Substitutions in a minibinder against a GntR family transcription regulator

The target is a GntR family transcription regulator from Pseudomonadota.

Target sequence: MHQKKPRSKYSIKRQSLPEALAESLRERILNGEFKGGEPLIQEAIAAEYECSRMPVREAFRQLEAAGLIVSKIHKGAVVTALPSEQIMELFELRAILECDILAYSLARMTDQHLDASEQILEELEGAYGDRDIAKVGALNWEFHRSLYVAAERVQTLALIQGINVQTDRYIRLQLLLTSAFEEAETEHRRILNLCKKRDPSVVEFMRDHITRAGHNLLDALRTRKGANAP

Starting minibinder sequence: SEDDQELLFMQFALDLLRFQAAAETGKEGLKKVEERLKVLRKYVRQYRDKVKDPTAKRLAQGQINQINDEIEEVKRKAQ

Folding the sequences together gives this model.
Amino acid sequence: MHQKKPRSKYSIKRQSLPEALAESLRERILNGEFKGGEPLIQEAIAAEYECSRMPVREAFRQLEAAGLIVSKIHKGAVVTALPSEQIMELFELRAILECDILAYSLARMTDQHLDASEQILEELEGAYGDRDIAKVGALNWEFHRSLYVAAERVQTLALIQGINVQTDRYIRLQLLLTSAFEEAETEHRRILNLCKKRDPSVVEFMRDHITRAGHNLLDALRTRKGANAP
Amino acid sequence: SEDDQELLFMQFALDLLRFQAAAETGKEGLKKVEERLKVLRKYVRQYRDKVKDPTAKRLAQGQINQINDEIEEVKRKAQ
């Protein structure tokens, strides 16, 4: 084996100006200097960094690829806020898929399945009491999933899991900003009780549960923007 | 990156709690905001302790410092 250790003729010499600008702006966004929804004006940034607009435009392209800014029609570049327009679509997709799989699962779940769901729910109730939102997020998904496994619909469950990865941050945000802890926990307990009775009304209750979570979050986000001002 | 998105989320949550604090006029409401800030602080500390990227860890510590300052301001306002 030949060890070739001459310096590569393609070695990296130094960070480009657009890359340096993107890194600096990234840190300013992530430390809160620029608020979500705040416009970033290329001319102002170029003036601040004493450079032309060309490297700033490329830095903005890099920030947009990283999800830290977004281009808005007629508004230019703005710092990413949590994307409220996608929130309800994600929760609506959850409601469609989770209610469908729950209906199949309800007919097939055993007492052993329900005992497992009870254990997860008890852990979830403990996490609510501890105010541990990371643990609540993980256990919330595990509780929902435990209600669906008896359906043995692996493809549907995989899709739901993928959507849940996307909605997890929104659920944690709802728990931080509202008094949703008590309402959500009461609803989870009621869902499990209805499942134990094999009561088919649980399917519609689940739909309302998921949809209500989405609406509560959207309402909380609109109040932050002052939507309730006269 | 995933670290960028988590840092963005945590900063956004802090900004929203700041808006709640600014809107509150009563001692009970301010106490609720203080409790929510402490919950967020616990979450950011858990993230800071687990994250491997030194830059993300430093930024998370900065967020913890901001939360601590906001908790003290909320306590003063509730006096």
């Amino acid at each position: 084996m030949h060890q070739k250790k001459p310096r590569s003729k393609y070695s990296i010499k130094r960070q480009s100006l657009p890359e340096a600008l993107a890194e600096s702006l990234r840190e300013r966004i992530l430390n809160g200097e620029f608020k979500g929804g705040e416009p970033l004006i290329q001319e102002a940034i170029a003036a601040e960094y004493e450079c032309s607009r060309m490297p700033v435009r490329e830095a903005f392209r890099q920030l947009e690829a990283a999800g830290l800014i977004v281009s808005k029609i007629h508004k230019g570049a703005v710092v990413t806020a949590l994307p409220s327009e996608q929130i309800m679509e994600l929760f609506e997709l959850r409601a469609i898929l989770e209610c469908d799989i729950l209906a199949y699962s309800l007919a097939r779940m055993t007492d052993q399945h329900l005992d497992a769901s009870e254990q997860i729910l008890e852990e979830l109730e403990g996490a609510y009491g501890d105010r541990d939102i990371a643990k609540v997020g993980a256990l919330n998904w595990e509780f929902h999933r435990s209600l669906y496994v008896a359906a043995e619909r692996v493809q549907t469950l995989a899709l739901i899991q993928g959507i849940n990865v996307q909605t997890d941050r929104y659920i944690r945000l709802q728990l931080l900003l509202t008094s949703a802890f008590e309402e959500a926990e009461t609803e989870h307990r009621r869902i499990l009780n209805l499942c134990k009775k094999r009561d088919p009304s649980v399917v519609e209750f689940m739909r309302d549960h998921i949809t209500r979570a989405g609406h509560n979050l959207l309402d909380a986000l609109r109040t932050r923007k002052g939507a309730n001002a006269p | 990156s995933e670290d960028d998105q988590e840092l963005l989320f945590m900063q956004f949550a802090l900004d929203l709690l700041r808006f709640q604090a600014a809107a509150e006029t009563g001692k009970e409401g301010l106490k609720k905001v203080e409790e929510r800030l402490k919950v967020l602080r616990k979450y950011v500390r858990q993230y800071r302790d687990k994250v491997k990227d030194p830059t993300a860890k430093r930024l998370a510590q900065g967020q913890i410092n901001q939360i601590n300052d906001e908790i003290e301001e909320v306590k003063r306002k509730a006096q």

All structures and outcomes described here are computed predictions, and none has been measured experimentally.

1. The starting sequence, as the initial working design, receives Q20R/L59R. Binder Gln20, in helix 1, hydrogen-bonds to the backbone of target Leu177, and Leu59, in helix 3, rests against target Leu30. This variant is predicted to be a weaker binder and is set aside. Arg20 keeps the hydrogen bond, but Arg59 finds no steady partner and the binder shifts. Losing a hydrophobic contact may contribute, although the two effects are not separated here.

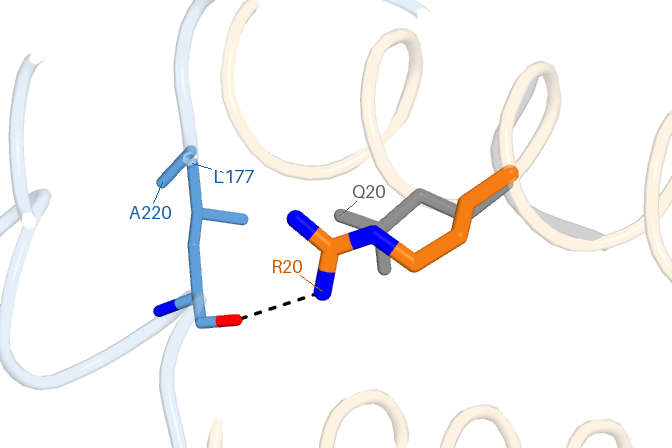
Q20R near target Leu177 and Ala220, with the old binder superposed on the new pose, the old side chain gray, the new one orange and target residues blue. These views use one predicted model apiece and draw its polar contacts as dashes; the discussion ignores those that don't recur across predictions.

2. V39W enlarges a helix 2 valine that touches target Arg131 and Leu176. Predicted binding holds steady, and the valine stays. Trp39 keeps both contacts and also reaches target Ser179 and Phe181, suggesting that the site has room for a large ring but gains little from it.

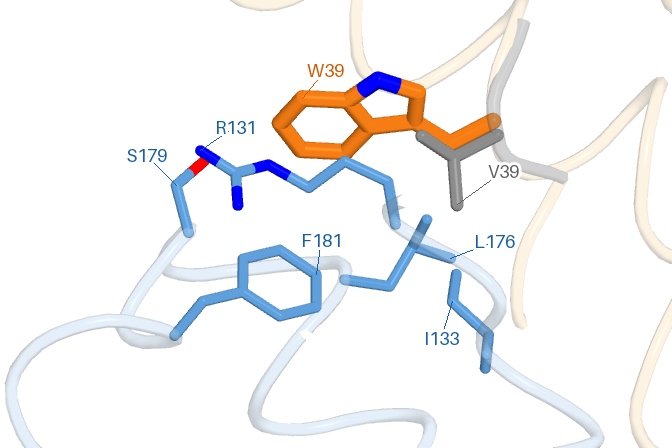
V39W with target Arg131, Ile133, Leu176, Ser179 and Phe181.

3. F9E replaces a helix 1 ring lying against target Arg169, Arg172 and Leu173. Compared with the working design, the variant shows a large loss of predicted affinity and is dropped. It cannot be placed reliably on the target. Despite the nearby positive charges, the site probably calls for a nonpolar group to cover the leucine and the aliphatic stems of the arginines.

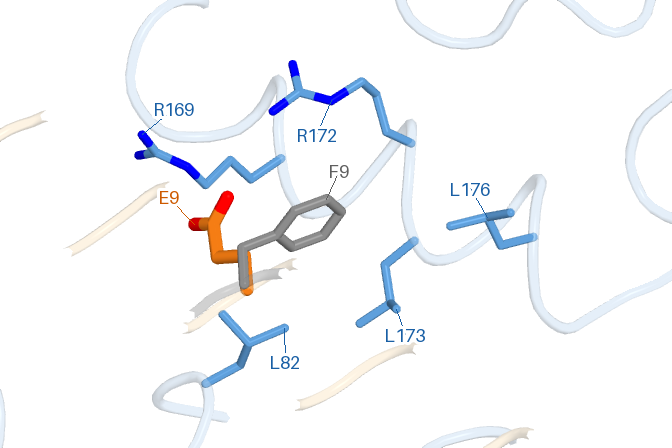
F9E superposed on the earlier pose, with target Leu82, Arg169, Arg172, Leu173 and Leu176.

4. Y43P removes a helix 2 tyrosine that packs against target Ile133 and Ala134 and hydrogen-bonds to Arg172. The variant is predicted to be a far weaker binder, so Tyr43 remains. No dependable bound arrangement emerges. Proline lacks both ring hydroxyl and aromatic surface, and also disrupts helices, so lost contacts and a distorted backbone are each plausible causes.

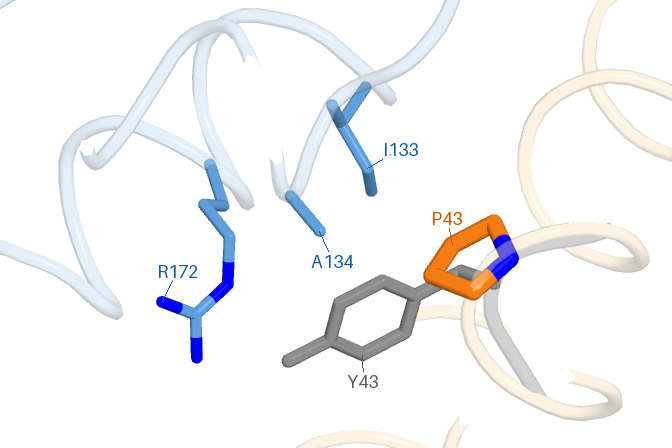
Y43P superposed on the earlier pose, with target Ile133, Ala134 and Arg172.

5. A13K/K42R alters binder Ala13, which grazes target Leu173 and Leu176 from helix 1, and Lys42, which hydrogen-bonds to the backbone of target Asp130 from helix 2. Modelled binding deteriorates sharply, and neither substitution is kept. The variant's placement is uncertain. A long, charged lysine crowded against two leucines seems a likelier cause than the conservative change to arginine, but neither is tested alone.

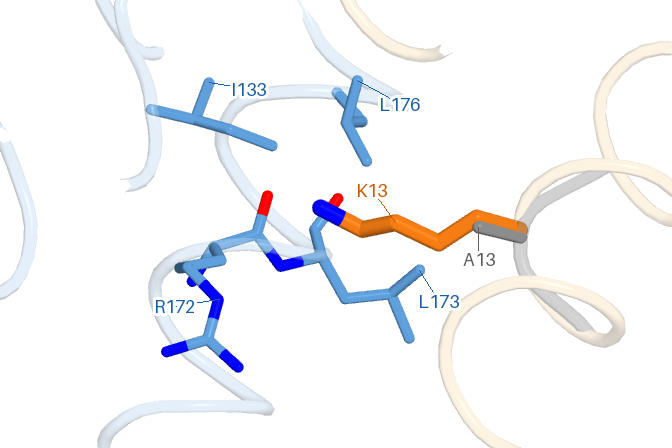
A13K superposed on the earlier pose, with target Ile133, Arg172, Leu173 and Leu176.

6. L7V shortens a helix 1 leucine in contact with target Leu30. Relative to the working design, computed affinity is essentially unchanged, and Leu7 is retained. Val7 makes no lasting contact, which suggests that this piece of packing is dispensable.

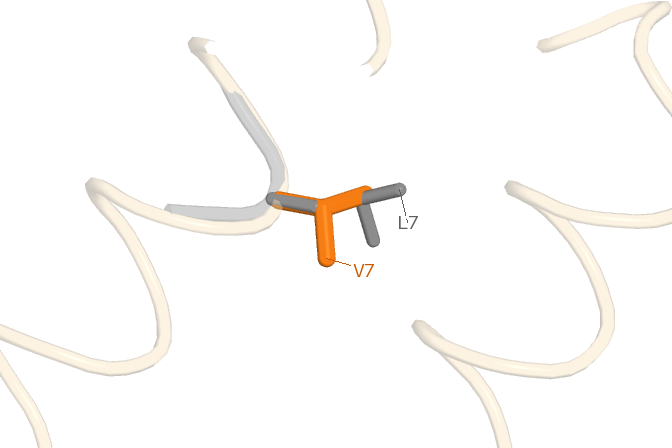
L7V, with the old binder superposed on the new pose and no target residue near enough to draw.

7. T55D puts an acid in helix 3, where the threonine only brushes target Arg26 and Glu27. The variant is expected to bind much like the working design and is not adopted. The binder shifts, and Asp55 has no steady partner, so the position probably lies too far out to contribute.

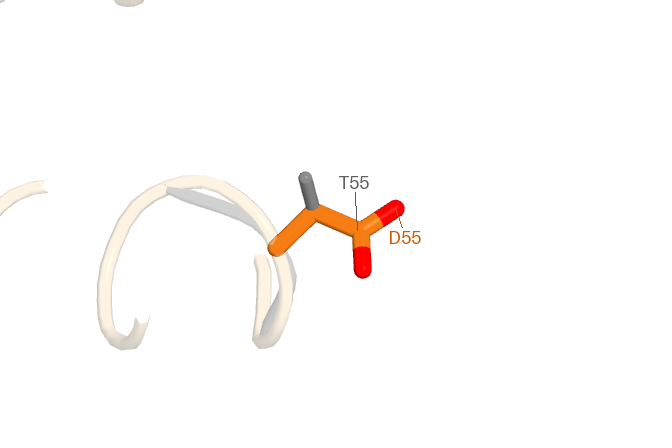
T55D, with the old binder superposed on the new pose and no target residue within drawing range.

8. L40F exchanges a helix 2 leucine that sits against target Leu176. Predicted binding stays level, and Leu40 remains. Phe40 meets the same target leucine in a shifted pose, so either hydrophobic side chain appears adequate.

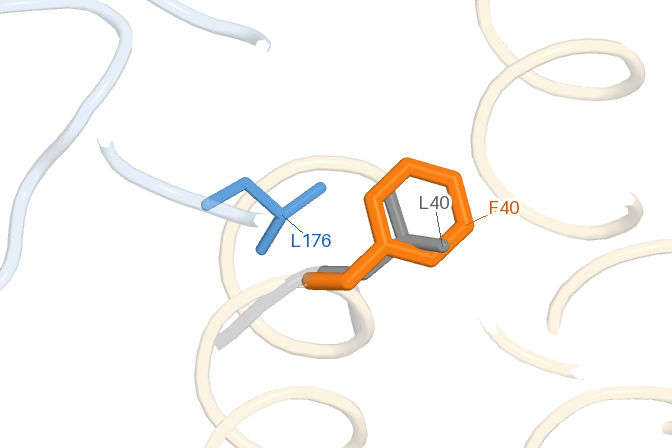
L40F beside target Leu176, with the old binder superposed on the new pose.

9. Q5I/K42Q changes binder Gln5, in helix 1 and loosely touching target Ala66, Gly67 and Arg169, together with Lys42, which bonds to the backbone of target Asp130. The pair brings a gain in predicted affinity and enters the working design. Ile5 has the same faint contacts, while Gln42 loses the hydrogen bond and only skims target Asp130, Arg131 and Asp132. Binder Val39 picks up target Ile133. These contacts do not clearly explain the gain, and neither substitution can be credited alone.

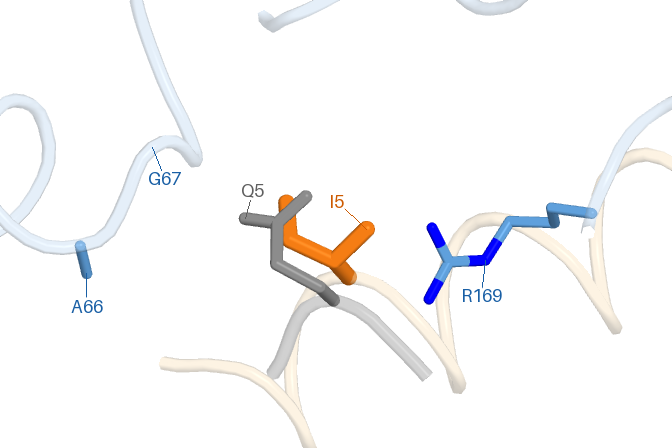
Q5I with target Ala66, Gly67 and Arg169.

10. D4E/F19R alters two helix 1 residues. Binder Asp4 forms a salt bridge with target Arg26 and touches Leu30 and Leu68, while binder Phe19 lies against target Arg224. The variant is predicted to bind about as well as the working design and is not kept. Glu4 preserves the salt bridge and the Leu68 contact, whereas Arg19 scarcely reaches target Arg224 and Asn228. Unless the changes offset each other, the ring probably contributes little.

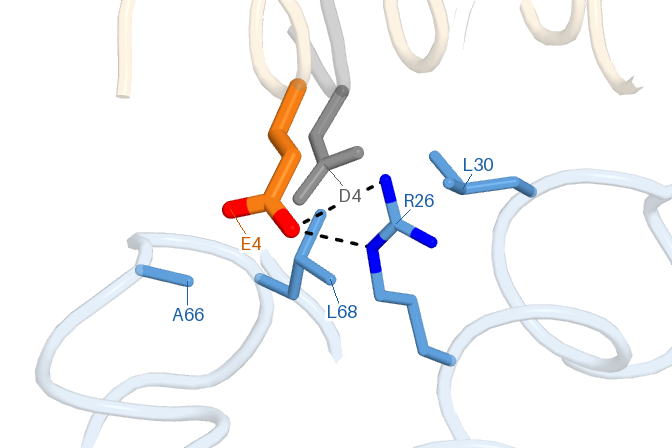
D4E with target Arg26, Leu30, Ala66 and Leu68.

11. F19E replaces that same ring, next to target Arg224, with an acid. Modelled binding improves, and the substitution is carried forward. Glu19 forms a salt bridge with Arg224 while other contacts stay the same, so complementing the arginine's charge appears more useful than packing against it.

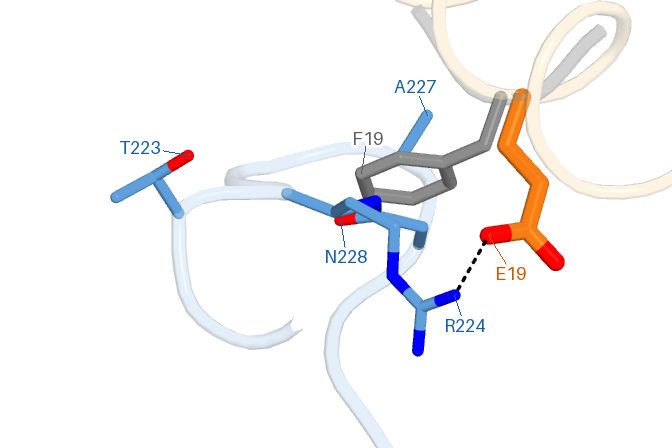
F19E with target Thr223, Arg224, Ala227 and Asn228.

12. L7V/V39R changes binder Leu7, against target Leu30, and binder Val39, now against target Arg131, Ile133 and Leu176. Compared with the working design, the variant loses predicted affinity and is discarded. Val7 still touches Leu30. Arg39 hydrogen-bonds to the backbone of target Leu175 and Thr178, but gives up the valine's packing and brings positive charge close to Arg131. Since L7V alone is neutral in step 6, albeit in an earlier background, the arginine is the likelier cause.

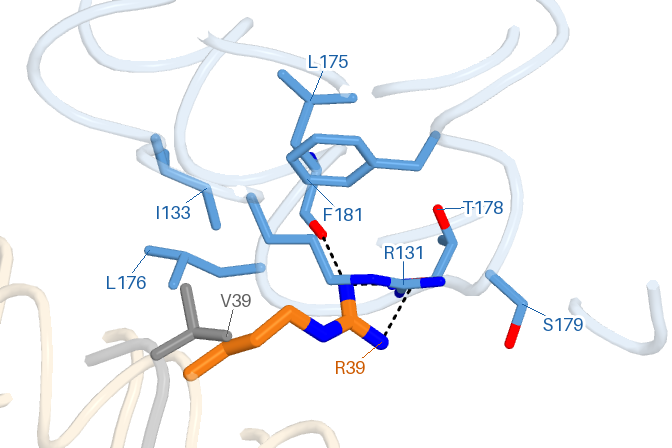
V39R with target Arg131, Ile133, Leu175, Leu176, Thr178, Ser179 and Phe181.

13. L59R, now on its own, replaces the helix 3 leucine that touches target Leu30. The variant is predicted to be about equal to the working design, which keeps Leu59. Arg59 lies along target Leu30 and forms a salt bridge with Glu27, perhaps too exposed to add much. This cautions against blaming L59R alone for step 1.

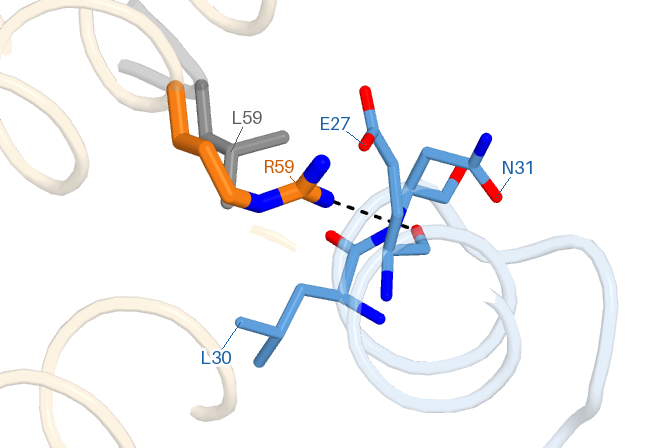
L59R with target Glu27, Leu30 and Asn31.

14. S1T/R36E alters the binder's terminal Ser1, which shares a backbone hydrogen bond with target Ala66, and its Arg36 in helix 2. That arginine packs along target Leu176, Leu177 and Thr178 and hydrogen-bonds to Ser179 and the Leu177 backbone. Computed binding deteriorates greatly, and the pair is rejected. Thr1 hardly meets Ala66, Glu36 keeps only the Ser179 bond, and binder Gln20 also loses its bond to Leu177. Glutamate cannot donate hydrogen bonds to the carbonyls at the end of this target helix, a plausible cause, although S1T may share responsibility.

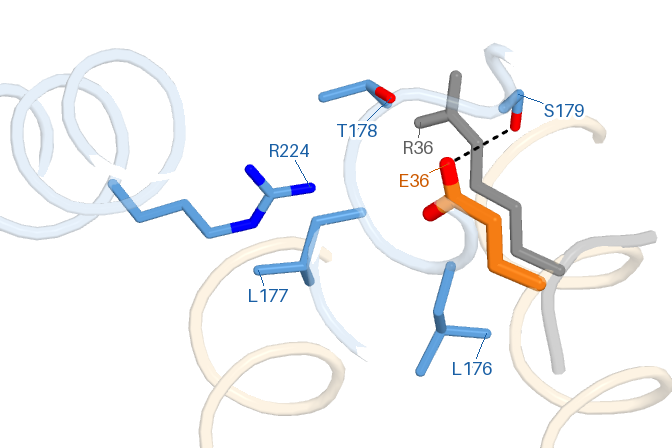
R36E with target Leu176, Leu177, Thr178, Ser179 and Arg224.

15. L17W enlarges a helix 1 leucine resting on target Leu176. Relative to the working design, the variant shows a loss of expected affinity, so Leu17 stays. Trp17 hydrogen-bonds to the backbone of target Leu176 and touches Leu177. However, binder Leu16 parts from target Leu173 and Leu221, and binder Gln20 loses its hydrogen bond, suggesting that the bulky ring displaces its neighbours.

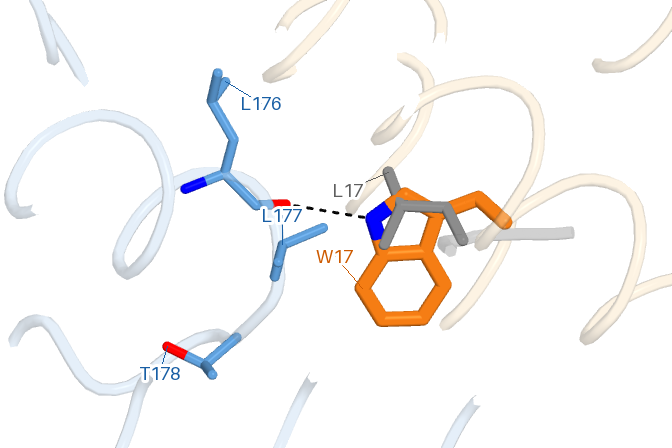
L17W with target Leu176, Leu177 and Thr178.

16. E19V removes the helix 1 glutamate paired with target Arg224. The variant is predicted to be a weaker binder, and Glu19 is retained. Val19 has no steady contact and nothing else changes, which supports the salt bridge as the source of the gain in step 11.

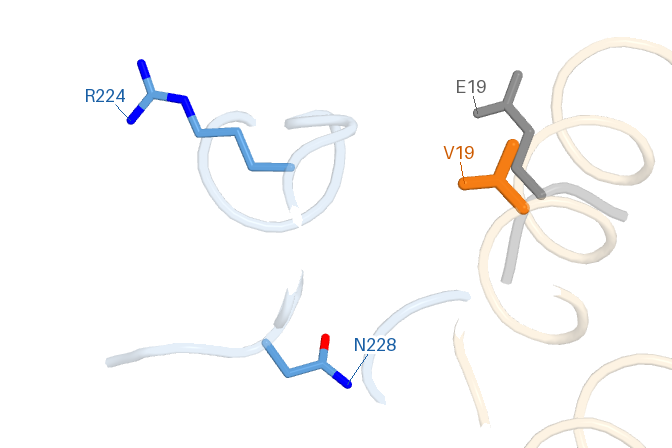
E19V with target Arg224 and Asn228.

17. F12I replaces a helix 1 ring that contacts target Leu82, Pro83 and Leu173. Predicted binding improves, and the substitution joins the working design. Ile12 keeps only the Leu82 contact, but binder Ile5 now packs against target Gly67, and binder Leu8 against target Leu68. The smaller side chain may let helix 1 settle more closely.

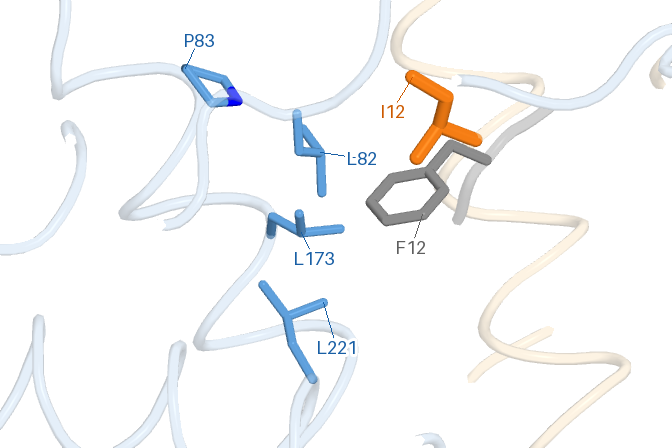
F12I with target Leu82, Pro83, Leu173 and Leu221.

The best design overall carries Q5I/F12I/F19E/K42Q. It is predicted to bind far better than the starting design, and its interface is modelled with confidence.

Final sequence: SEDDIELLFMQIALDLLREQAAAETGKEGLKKVEERLKVLRQYVRQYRDKVKDPTAKRLAQGQINQINDEIEEVKRKAQ

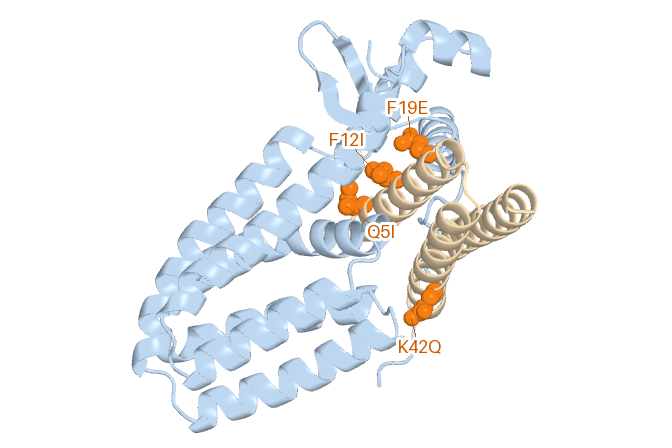
The final complex, with the target pale blue, the binder pale orange and side chains that differ from the start shown as orange spheres.

The predictions favor a nonpolar face on binder helix 1, formed by Ile5, Leu8, Phe9, Ile12, Leu16 and Leu17, against a target surface that includes Leu30, Leu68, Leu82, Leu173, Leu176 and Leu177. Fit appears to matter more than size, since isoleucine surpasses phenylalanine at position 12 and leucine surpasses tryptophan at 17. Acids border this face: binder Glu19 pairs with target Arg224, the best-supported charge interaction, while binder Glu2, Asp4 and Glu6 meet other target arginines. On helix 2, the predictions favor keeping Tyr43 against target Ile133, Ala134 and Arg172, hydrophobic residues at 39 and 40, and probably Arg36 as a donor to the target backbone. Binder positions 7, 55 and 59 tolerate the single substitutions tried, and Ile5 and Gln42 are supported only as a pair. The changes to avoid are an acid at 9, proline at 43, a bulky ring at 17 and removal of the acid at 19. On the less certain evidence of paired substitutions, the predictions also disfavor lysine at 13, glutamate at 36 and arginine at 39.